Designing a minibinder for a Salinicoccus thioesterase

The target is a thioesterase from Salinicoccus, or possibly one domain of it.

Target sequence: MTVKTYEYKTTVPMDWVDHNGHMNDGEYGRAFSDAGMAWLSQMGLDTEKIEEISYTIFTLENHIVYQKEVFGRDEITVRIRIHDYDAKRLHVFMTLHDSYGKQCAAYEVMYMGMDQQTGRPAPFPDFFARTVADYYNMQDDDVDIKEMGRTIGIRR

Starting binder sequence: NLSPEDKRRIFKRIKEKAKEIQAEAKASGESEEEVRQRFLEAMAKDLGMTLEEFKQLLKDHNLWYILQ

Folding the sequences together gives this model.
């Protein structure tokens, strides 16, 4: 039994691959976005709730590191960790794993909470703020994420 | 609703028990279902609540995913 981290499990669709059968680099962003939406729904912020309270989560920026190729029809698992958060933002890290547990990609993202009536950033609703804190505090403190804060550059 | 102090204590116990049981399961060859059931029973006993009360605590905090 693995505890402490939400896992999004899916199969790579064949229409996401190139002529070599490799998952196209653009589709990694879609896979991580799908994982994020599933996670937010599990956290209590599903589509129905978003419409009910007119509050949603936007992606401000992200960063993807590609490490191992993934193929069409592969079963993949995305694991989601909150690195840091405040009253209206989530700094999230995700890892994509193949069916053997090998990490194939890493994704760093900044989420921002948005009031849809005003069109402006706004603090998390109380129920969501509590869910975020509970998820964060349940996480394993010993996780080392080598790709955190990595910048693009040629190391010299 | 739990106080912040109680919540931290309970979550710490959940994490500690999960690590302990996962380590034991690697040695024992138990199925995932057997490990999950043993975890639930151990936590309920440790926290002095019924199995159903512990399950509800997980649901109330959106922590149900840890049983998957």
């Amino acid at each position: 039994m693995t505890v402490k981290t939400y896992e999004y499990k899916t199969t790579v669709p064949m229409d996401w691959v190139d002529h070599n059968g490799h998952m196209n680099d653009g589709e990694y962003g879609r896979a991580f976005s799908d994982a994020g939406m599933a996670w937010l729904s599990q956290m209590g912020l599903d589509t129905e709730k978003i419409e009910e309270i007119s509050y949603t989560i936007f992606t401000l920026e992200n960063h993807i590191v590609y490490q191992k190729e993934v193929f069409g029809r592969d079963e993949i698992t995305v694991r989601i960790r909150i690195h840091d958060y405040d009253a209206k933002r989530l700094h999230v890290f995700m890892t994509l794993h193949d069916s053997y547990g090998k990490q194939c990609a890493a994704y760093e993202v900044m989420y921002m909470g948005m009031d849809q009536q005003t069109g402006r950033p706004a603090p998390f609703p109380d129920f969501f703020a509590r869910t975020v804190a509970d998820y964060y505090n349940m996480q394993d403190d010993d996780v080392d994420i080598k790709e955190m804060g990595r910048t693009i550059g040629i190391r010299r | 609703n739990l106080s912040p102090e109680d919540k931290r204590r309970i979550f710490k116990r959940i994490k500690e028990k999960a690590k302990e049981i996962q380590a034991e399961a690697k040695a024992s060859g138990e199925s995932e279902e057997e490990v999950r059931q043993r975890f639930l029973e151990a936590m309920a006993k440790d926290l002095g609540m019924t199995l159903e009360e512990f399950k509800q605590l997980l649901k109330d905090h959106n922590l149900w995913y840890i049983l998957q």

All structures and outcomes here are computed rather than measured, with each effect drawn from a comparison of predicted interfaces.

Trial 1. Problem: With the starting design as the reference, should I expect changing the binder's tryptophan 64 to aspartate to leave binding intact, or alter it? Solution: Alter it, for the better, according to the prediction. Trp64, in helix 4, makes no lasting contact with the target, whereas Asp64 forms a hydrogen bond with the target's Gln42. A short carboxylate is a natural partner for a glutamine amide, and the new bond probably explains the gain. The design with Asp64 becomes the reference.

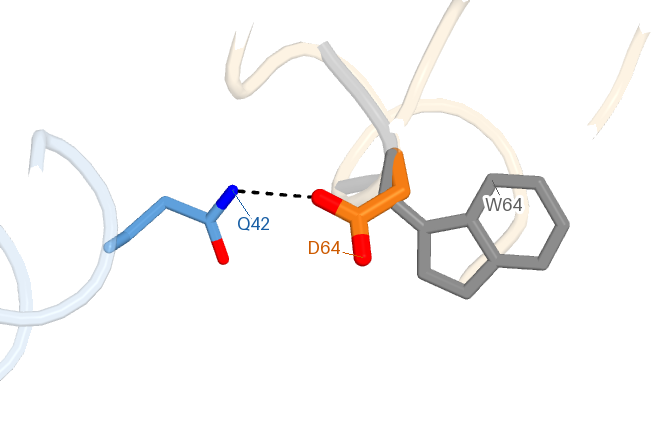
Tryptophan 64 to aspartate beside the target's Gln42, with the old side chain in gray, the new one in orange and target residues in blue. Only one of the repeated predictions is pictured each time, with dashes for its possible hydrogen bonds; the discussion ignores those that don't recur across predictions.

Trial 2. Problem: State whether changing the binder's glutamate 41 to alanine is predicted to be favourable or unfavourable for binding. Solution: Neither; it looks neutral. Position 41 lies in helix 2, and neither side chain has a steady partner on the target, so there appears to be little to lose by removing the charge. The reference keeps Glu41.

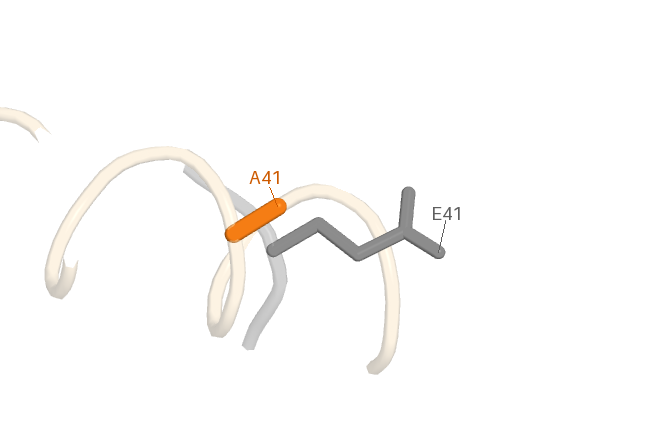
Glutamate 41 to alanine, with no target residue near enough to be drawn.

Trial 3. Problem: How is the predicted thermodynamic favourability of binding affected by changing the binder's tyrosine 65 to phenylalanine? Solution: It goes down sharply. Tyr65, in helix 4, rests against the target's Thr5, Tyr6, Gln42 and Tyr135. With Phe65 the binder cannot be placed reliably on the target, so there are no new contacts to compare. The two side chains differ only by a hydroxyl, which suggests that this group matters among these largely polar neighbours. Tyr65 stays.

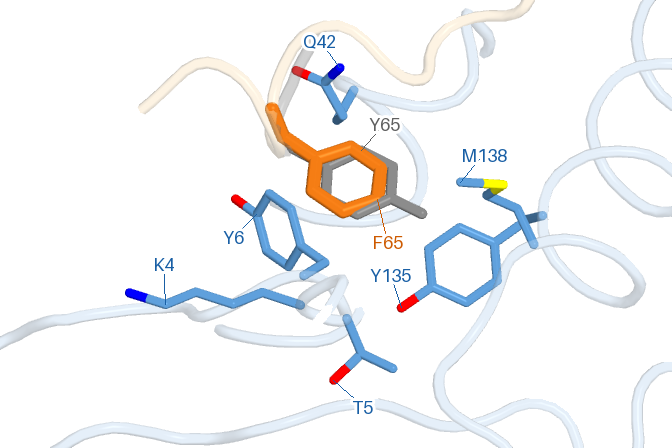
Tyrosine 65 to phenylalanine among the target's Lys4, Thr5, Tyr6, Gln42, Tyr135 and Met138.

Trial 4. Problem: Should I expect changing the binder's histidine 61 to arginine to preserve binding, or alter it? Solution: Alter it, for the worse, in the model. His61, in helix 3, hydrogen-bonds to the target's Asp134. Arg61 makes a salt bridge with that aspartate, but also brings its positive charge close to the target's Arg130. Repulsion between the arginines may outweigh the new attraction, making the shorter, mostly uncharged histidine the better fit. The change is dropped.

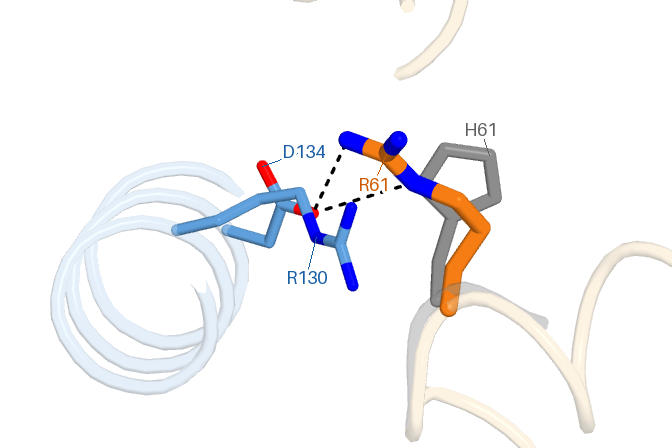
Histidine 61 to arginine near the target's Arg130 and Asp134.

Trial 5. Problem: Is changing the binder's leucine 67 to isoleucine predicted to be favourable or unfavourable for binding? Solution: Neither; the two designs come out about level. Leu67, near the end of helix 4, only grazes the target's Met1, and Ile67 makes no regular contact. So faint a touch probably contributes little. The reference retains Leu67.

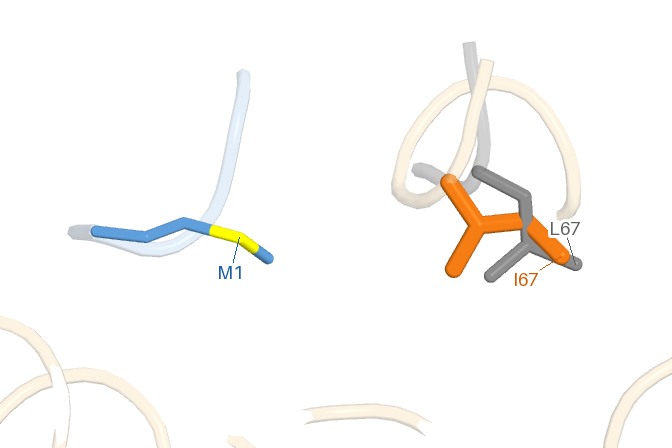
Leucine 67 to isoleucine near the target's Met1.

Trial 6. Problem: How does the computed favourability of binding respond to changing the binder's arginine 36 to tryptophan? Solution: It is essentially unaffected. Arg36, in helix 2, has no consistent target contact, while Trp36 lies against the target's Lys4, and the binder's Ile21 now reaches the target's Met1. However, the binder's Gln22, Phe39 and Leu63 lose their packing against the target's Thr2, Met1 and Met138, respectively. The gains and losses seem to cancel, and Arg36 remains.

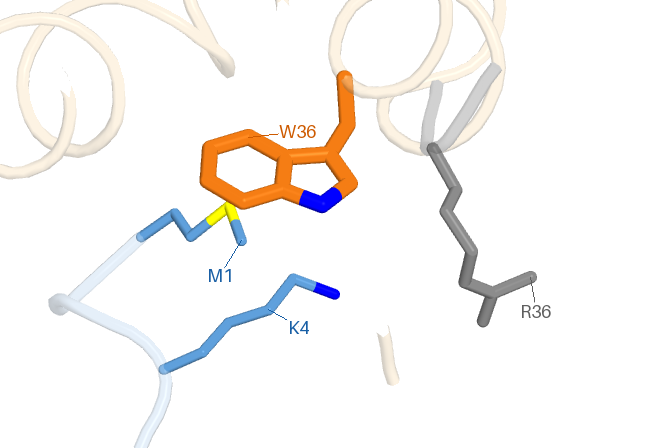
Arginine 36 to tryptophan alongside the target's Met1 and Lys4.

Trial 7. Problem: Should I expect binding to stay intact or to shift on changing the binder's phenylalanine 11 to asparagine? Solution: Expect it to shift, much for the worse. Phe11, in helix 1, lays its ring against Asp134, Asn137 and Met138 on a target helix. With Asn11, no dependable bound arrangement emerges. A small amide presumably cannot replace the broad nonpolar face that covers this patch. Phe11 is kept.

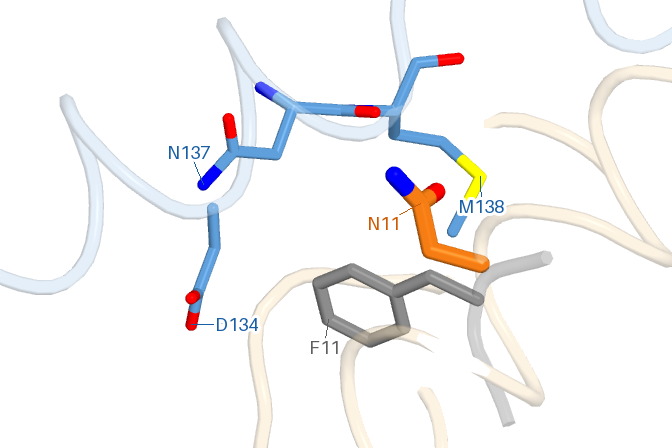
Phenylalanine 11 to asparagine, with the variant overlaid on the earlier design's pose beside the target's Asp134, Asn137 and Met138.

Trial 8. Problem: State whether changing the binder's leucine 67 to methionine is expected to help or hinder binding. Solution: Neither; it appears neutral. The flexible Met67 finds no stable partner and gives up leucine's light brush with the target's Met1. Together with the isoleucine result, this suggests that the exact shape of a hydrophobic side chain matters little at this end of helix 4. The reference is unchanged.

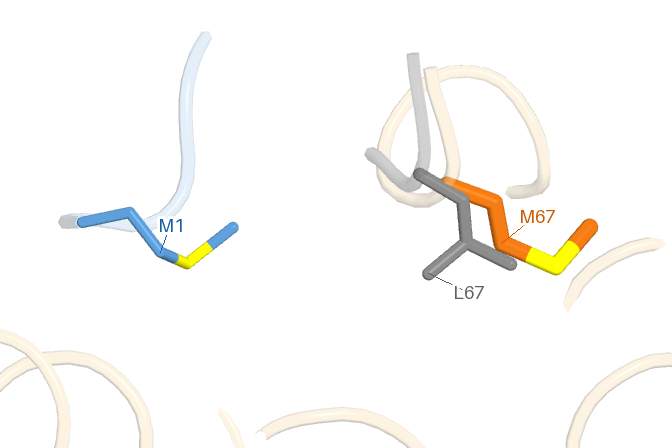
Leucine 67 to methionine near the target's Met1.

Trial 9. Problem: What happens to the predicted favourability of binding on changing the binder's phenylalanine 11 to leucine? Solution: It falls steeply. Leucine preserves the nonpolar character of the side chain that covers the target's Asp134, Asn137 and Met138, yet the position of the binder becomes uncertain, as it does with asparagine. Hydrophobicity alone therefore seems insufficient, and the size and flatness of the ring probably count too. The reference holds on to Phe11.

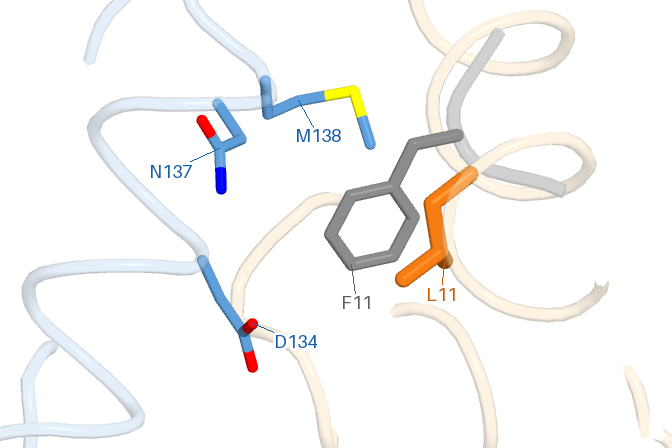
Phenylalanine 11 to leucine, with the variant superimposed on the earlier design's pose next to the target's Asp134, Asn137 and Met138.

Trial 10. Problem: Should I expect changing the binder's phenylalanine 39 to leucine to leave binding as it is, or alter it? Solution: Alter it; binding is predicted to weaken. Phe39, in helix 2, packs against the target's Met1, a contact the smaller Leu39 does not maintain. The binder's Ala18 and Gln22 also part from the target's Val3 and Thr2. Near the target's Lys4, the binder's Gln68 gains a backbone hydrogen bond, but its Arg36 brings a like charge close. The likeliest reading is a looser hold on the start of the target chain. Phe39 stays.

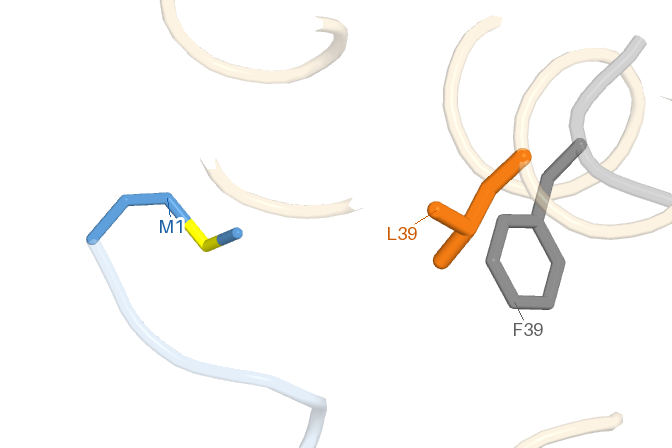
Phenylalanine 39 to leucine beside the target's Met1.

Trial 11. Problem: State whether changing the binder's glutamine 22 to leucine is favourable or unfavourable for predicted binding. Solution: Unfavourable. Gln22, in helix 1, sits against the target's Thr2, whereas Leu22 sits against Met1 instead. Once more the binder's Arg36 approaches the like-charged target Lys4, and the binder's Gln68 makes a backbone hydrogen bond to that lysine. A polar side chain may suit the threonine better, though these contacts do not settle the cause. The change is not carried forward.

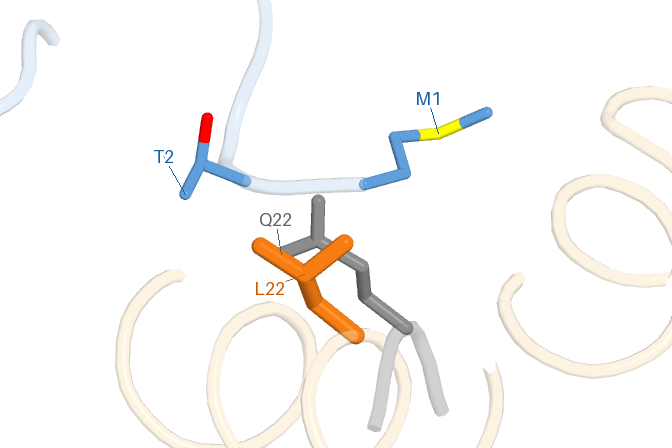
Glutamine 22 to leucine next to the target's Met1 and Thr2.

Trial 12. Problem: How is the modelled favourability of binding affected by changing the binder's tyrosine 65 to tryptophan? Solution: It goes down. Trp65 keeps tyrosine's contacts with the target's Thr5, Tyr6, Gln42 and Tyr135 and adds Lys4 and Met138. However, the binder's Asn62, in the loop before helix 4, loses the hydrogen bond from its backbone to the target's Gln42. The larger ring may nudge that loop out of place, and it also lacks tyrosine's hydroxyl. Tyr65 is retained.

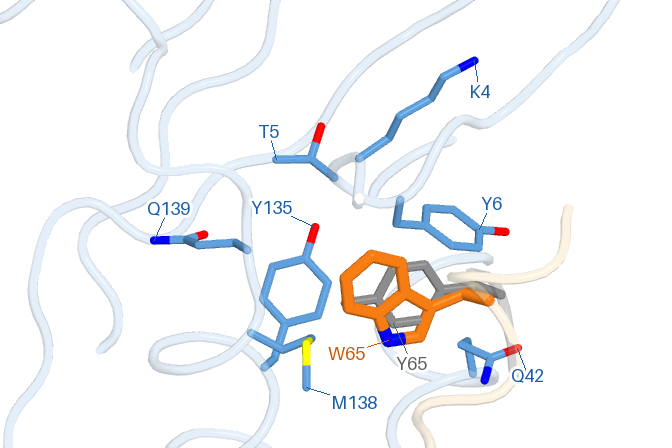
Tyrosine 65 to tryptophan amid the target's Lys4, Thr5, Tyr6, Gln42, Tyr135, Met138 and Gln139.

Trial 13. Problem: Should I expect changing the binder's isoleucine 66 to tryptophan to leave binding intact, or alter it? Solution: Alter it, greatly for the better, by the prediction. Ile66, in helix 4, touches the target's Val3 and Met138, and Trp66 keeps both while extending to Met1 and Lys4. The binder's Lys19 takes up packing against the target's Val3 as its Ala18 lets go, and also forms a salt bridge with the target's Asp140. The binder's His61 gains packing against the target's Asp134. The broad indole probably fills space between the target's opening residues and Met138, helping helix 1 settle nearby. This design, with Asp64 and Trp66, becomes the reference.

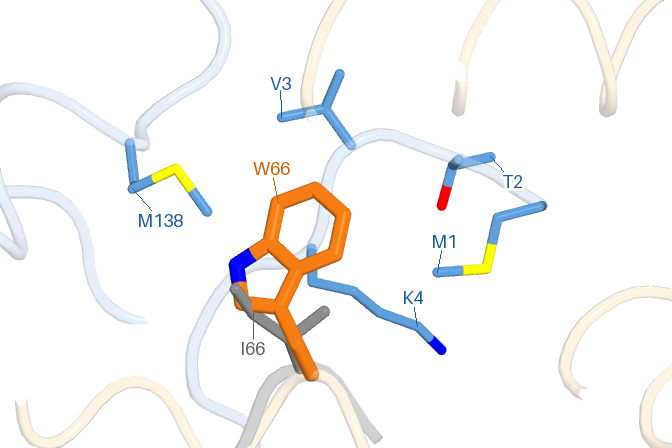
Isoleucine 66 to tryptophan among the target's Met1, Thr2, Val3, Lys4 and Met138.

Trial 14. Problem: With Trp66 in place, is changing the binder's tyrosine 65 to phenylalanine predicted to be favourable or unfavourable? Solution: Strongly unfavourable. This time the bound arrangement can be examined, and Phe65 touches the same target residues as Tyr65: Lys4, Thr5, Tyr6, Gln42 and Tyr135. The contacts thus leave the loss unexplained. Its recurrence in a second background points to the hydroxyl, although no specific hydrogen bond is identified for it. Tyr65 stays.

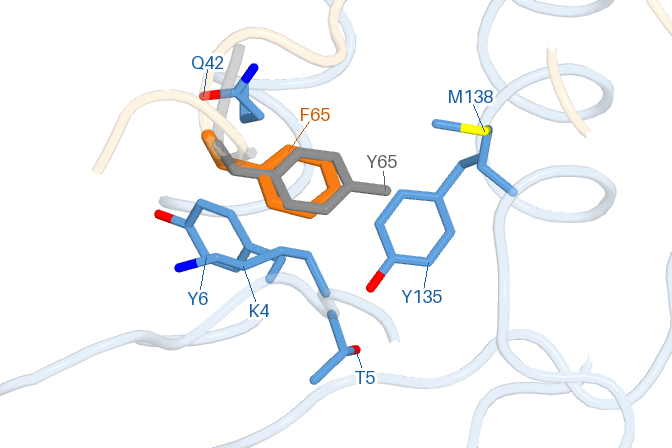
Tyrosine 65 to phenylalanine in the Trp66 design, surrounded by the target's Lys4, Thr5, Tyr6, Gln42, Tyr135 and Met138.

Trial 15. Problem: How is the expected favourability of binding affected by changing the binder's glutamine 22 to glutamate? Solution: It is about the same. In this reference Gln22 meets both Met1 and Thr2 of the target, and so does Glu22. The binder's His61 loses its packing against the target's Asp134, and the binder's Arg36 nears the target's Lys4, with no evident net cost. Unlike leucine, glutamate preserves glutamine's shape and polar tip, which may be why it is tolerated. The reference keeps Gln22.

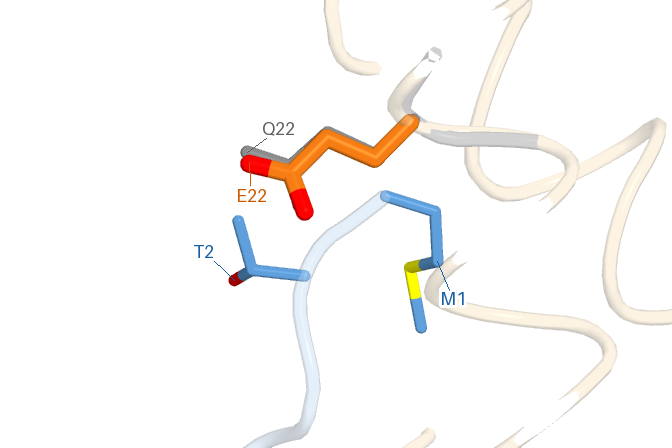
Glutamine 22 to glutamate beside the target's Met1 and Thr2.

Trial 16. Problem: Should I expect changing the binder's glutamate 34 to alanine to preserve binding, or alter it? Solution: Preserve it, as far as the prediction shows. Neither side chain at this helix 2 position engages the target steadily. As at position 41, the charge seems to play little part in the interface. Glu34 remains.

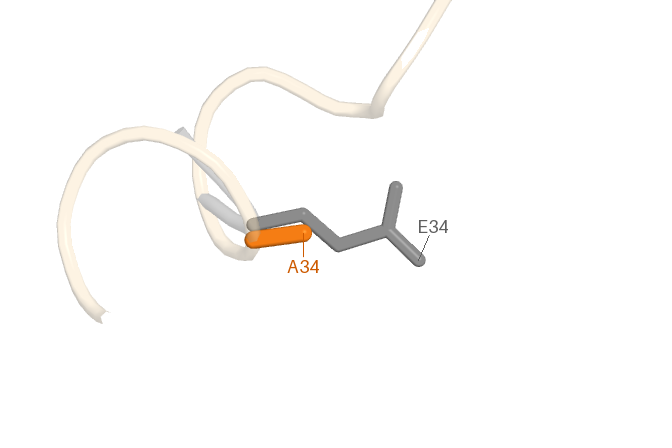
Glutamate 34 to alanine, with no target residue within drawing range.

Trial 17. Problem: State whether changing the binder's isoleucine 14 to tyrosine is favourable or unfavourable for computed binding. Solution: Very unfavourable. Both side chains reach from helix 1 to the target's Met138. With Tyr14, though, the binder's neighbouring Lys15 loses its packing against the target's Val3, its hydrogen bond to the backbone of Gln139 and its salt bridge with Asp141. The binder's Ala18 gains contact with the target's Val3, and its Gln68 bonds to the backbone of the target's Glu7, apparently without compensating. The bulkier ring probably shifts helix 1 enough to displace the lysine. Ile14 is kept.

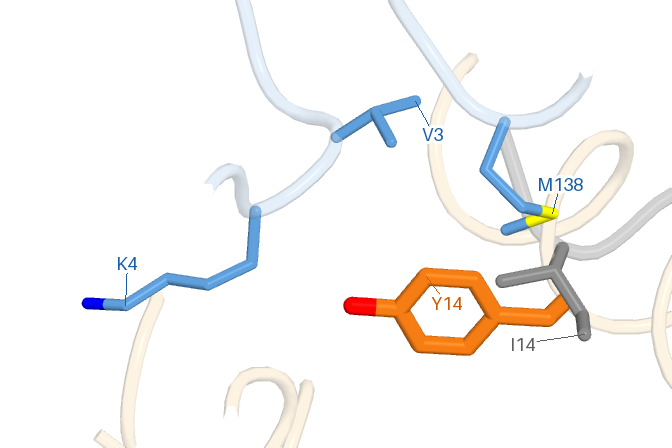
Isoleucine 14 to tyrosine near the target's Val3, Lys4 and Met138.

Trial 18. Problem: How does the predicted favourability of binding respond to changing the binder's leucine 63 to phenylalanine? Solution: It drops a long way. Leu63, in helix 4, rests on the target's Met138, and Phe63 spreads onto Asp134 and Tyr135 as well. Meanwhile the binder's Tyr65 loses the target's Thr5 and Tyr135, and the binder's Lys19 loses the target's Val3. New contacts form from the binder's Ala18 to the target's Thr2 and Val3, and Tyr65 hydrogen-bonds to the backbone of the target's Lys4. The added bulk seems to push Tyr65 out of its preferred seat. Leu63 stays.

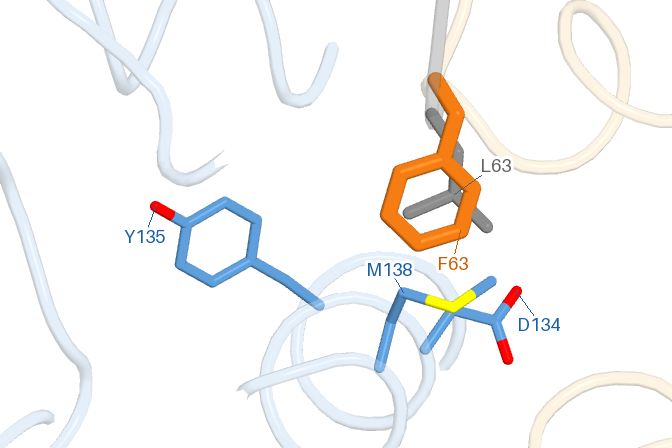
Leucine 63 to phenylalanine against the target's Asp134, Tyr135 and Met138.

Trial 19. Problem: What is the predicted effect on binding of changing the binder's arginine 9 to valine? Solution: It is largely unaffected. Position 9 shares helix 1 with several interface residues, but neither Arg9 nor Val9 has a persistent target contact, which probably explains the tolerance. The reference retains Arg9.

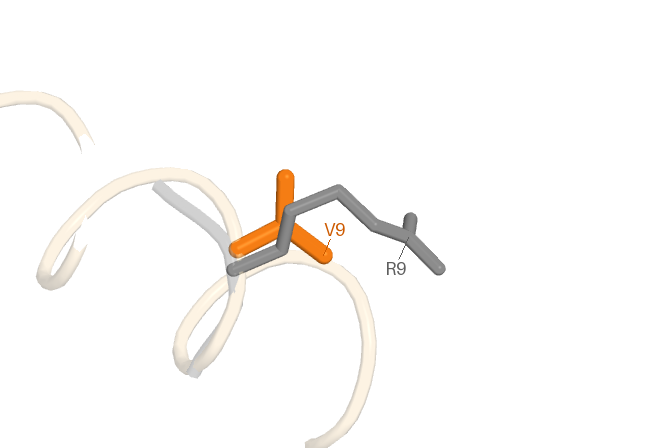
Arginine 9 to valine, with no target residue close enough to appear.

The best design overall comes from trial 13 and carries two changes, tryptophan 64 to aspartate and isoleucine 66 to tryptophan. It is predicted to bind far better than the starting design, and its interface is modelled with confidence.

Final binder sequence: NLSPEDKRRIFKRIKEKAKEIQAEAKASGESEEEVRQRFLEAMAKDLGMTLEEFKQLLKDHNLDYWLQ

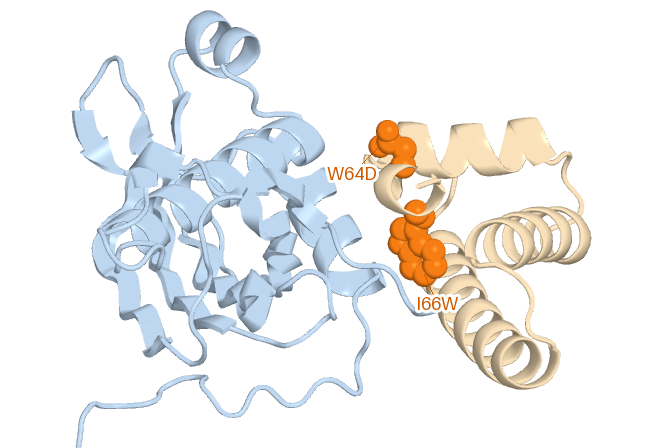
The whole final complex, with the target in pale blue, the binder in pale orange and the side chains changed from the start, Asp64 and Trp66, as orange spheres.

For this target, the predictions favour close, well-sized packing around its Met138 and its opening residues. On the binder, that means a phenylalanine ring at 11, compact aliphatic side chains at 14 and 63, and a large tryptophan at 66 spanning the target's Met1, Val3, Lys4 and Met138. Binder position 65 does best with tyrosine, hydroxyl included, and position 39 with phenylalanine against the target's Met1.

Around this core, the predictions favour aspartate at binder position 64 for the target's Gln42, histidine at 61 beside the target's Asp134, and glutamine or glutamate at 22. The binder's Asn62 also hydrogen-bonds to the target's Gln42, while its Lys7, Lys15 and Lys19 form salt bridges with the target's Asp134 and its acidic loop from Asp140 to Asp142, although none of these four is varied directly.

The models argue against smaller side chains at binder positions 11 and 39, aromatic bulk at 14 and 63, other rings at 65, leucine at 22, and an arginine at 61 next to the target's Arg130. The changes tried at binder positions 9, 34, 36, 41 and 67 make little predicted difference.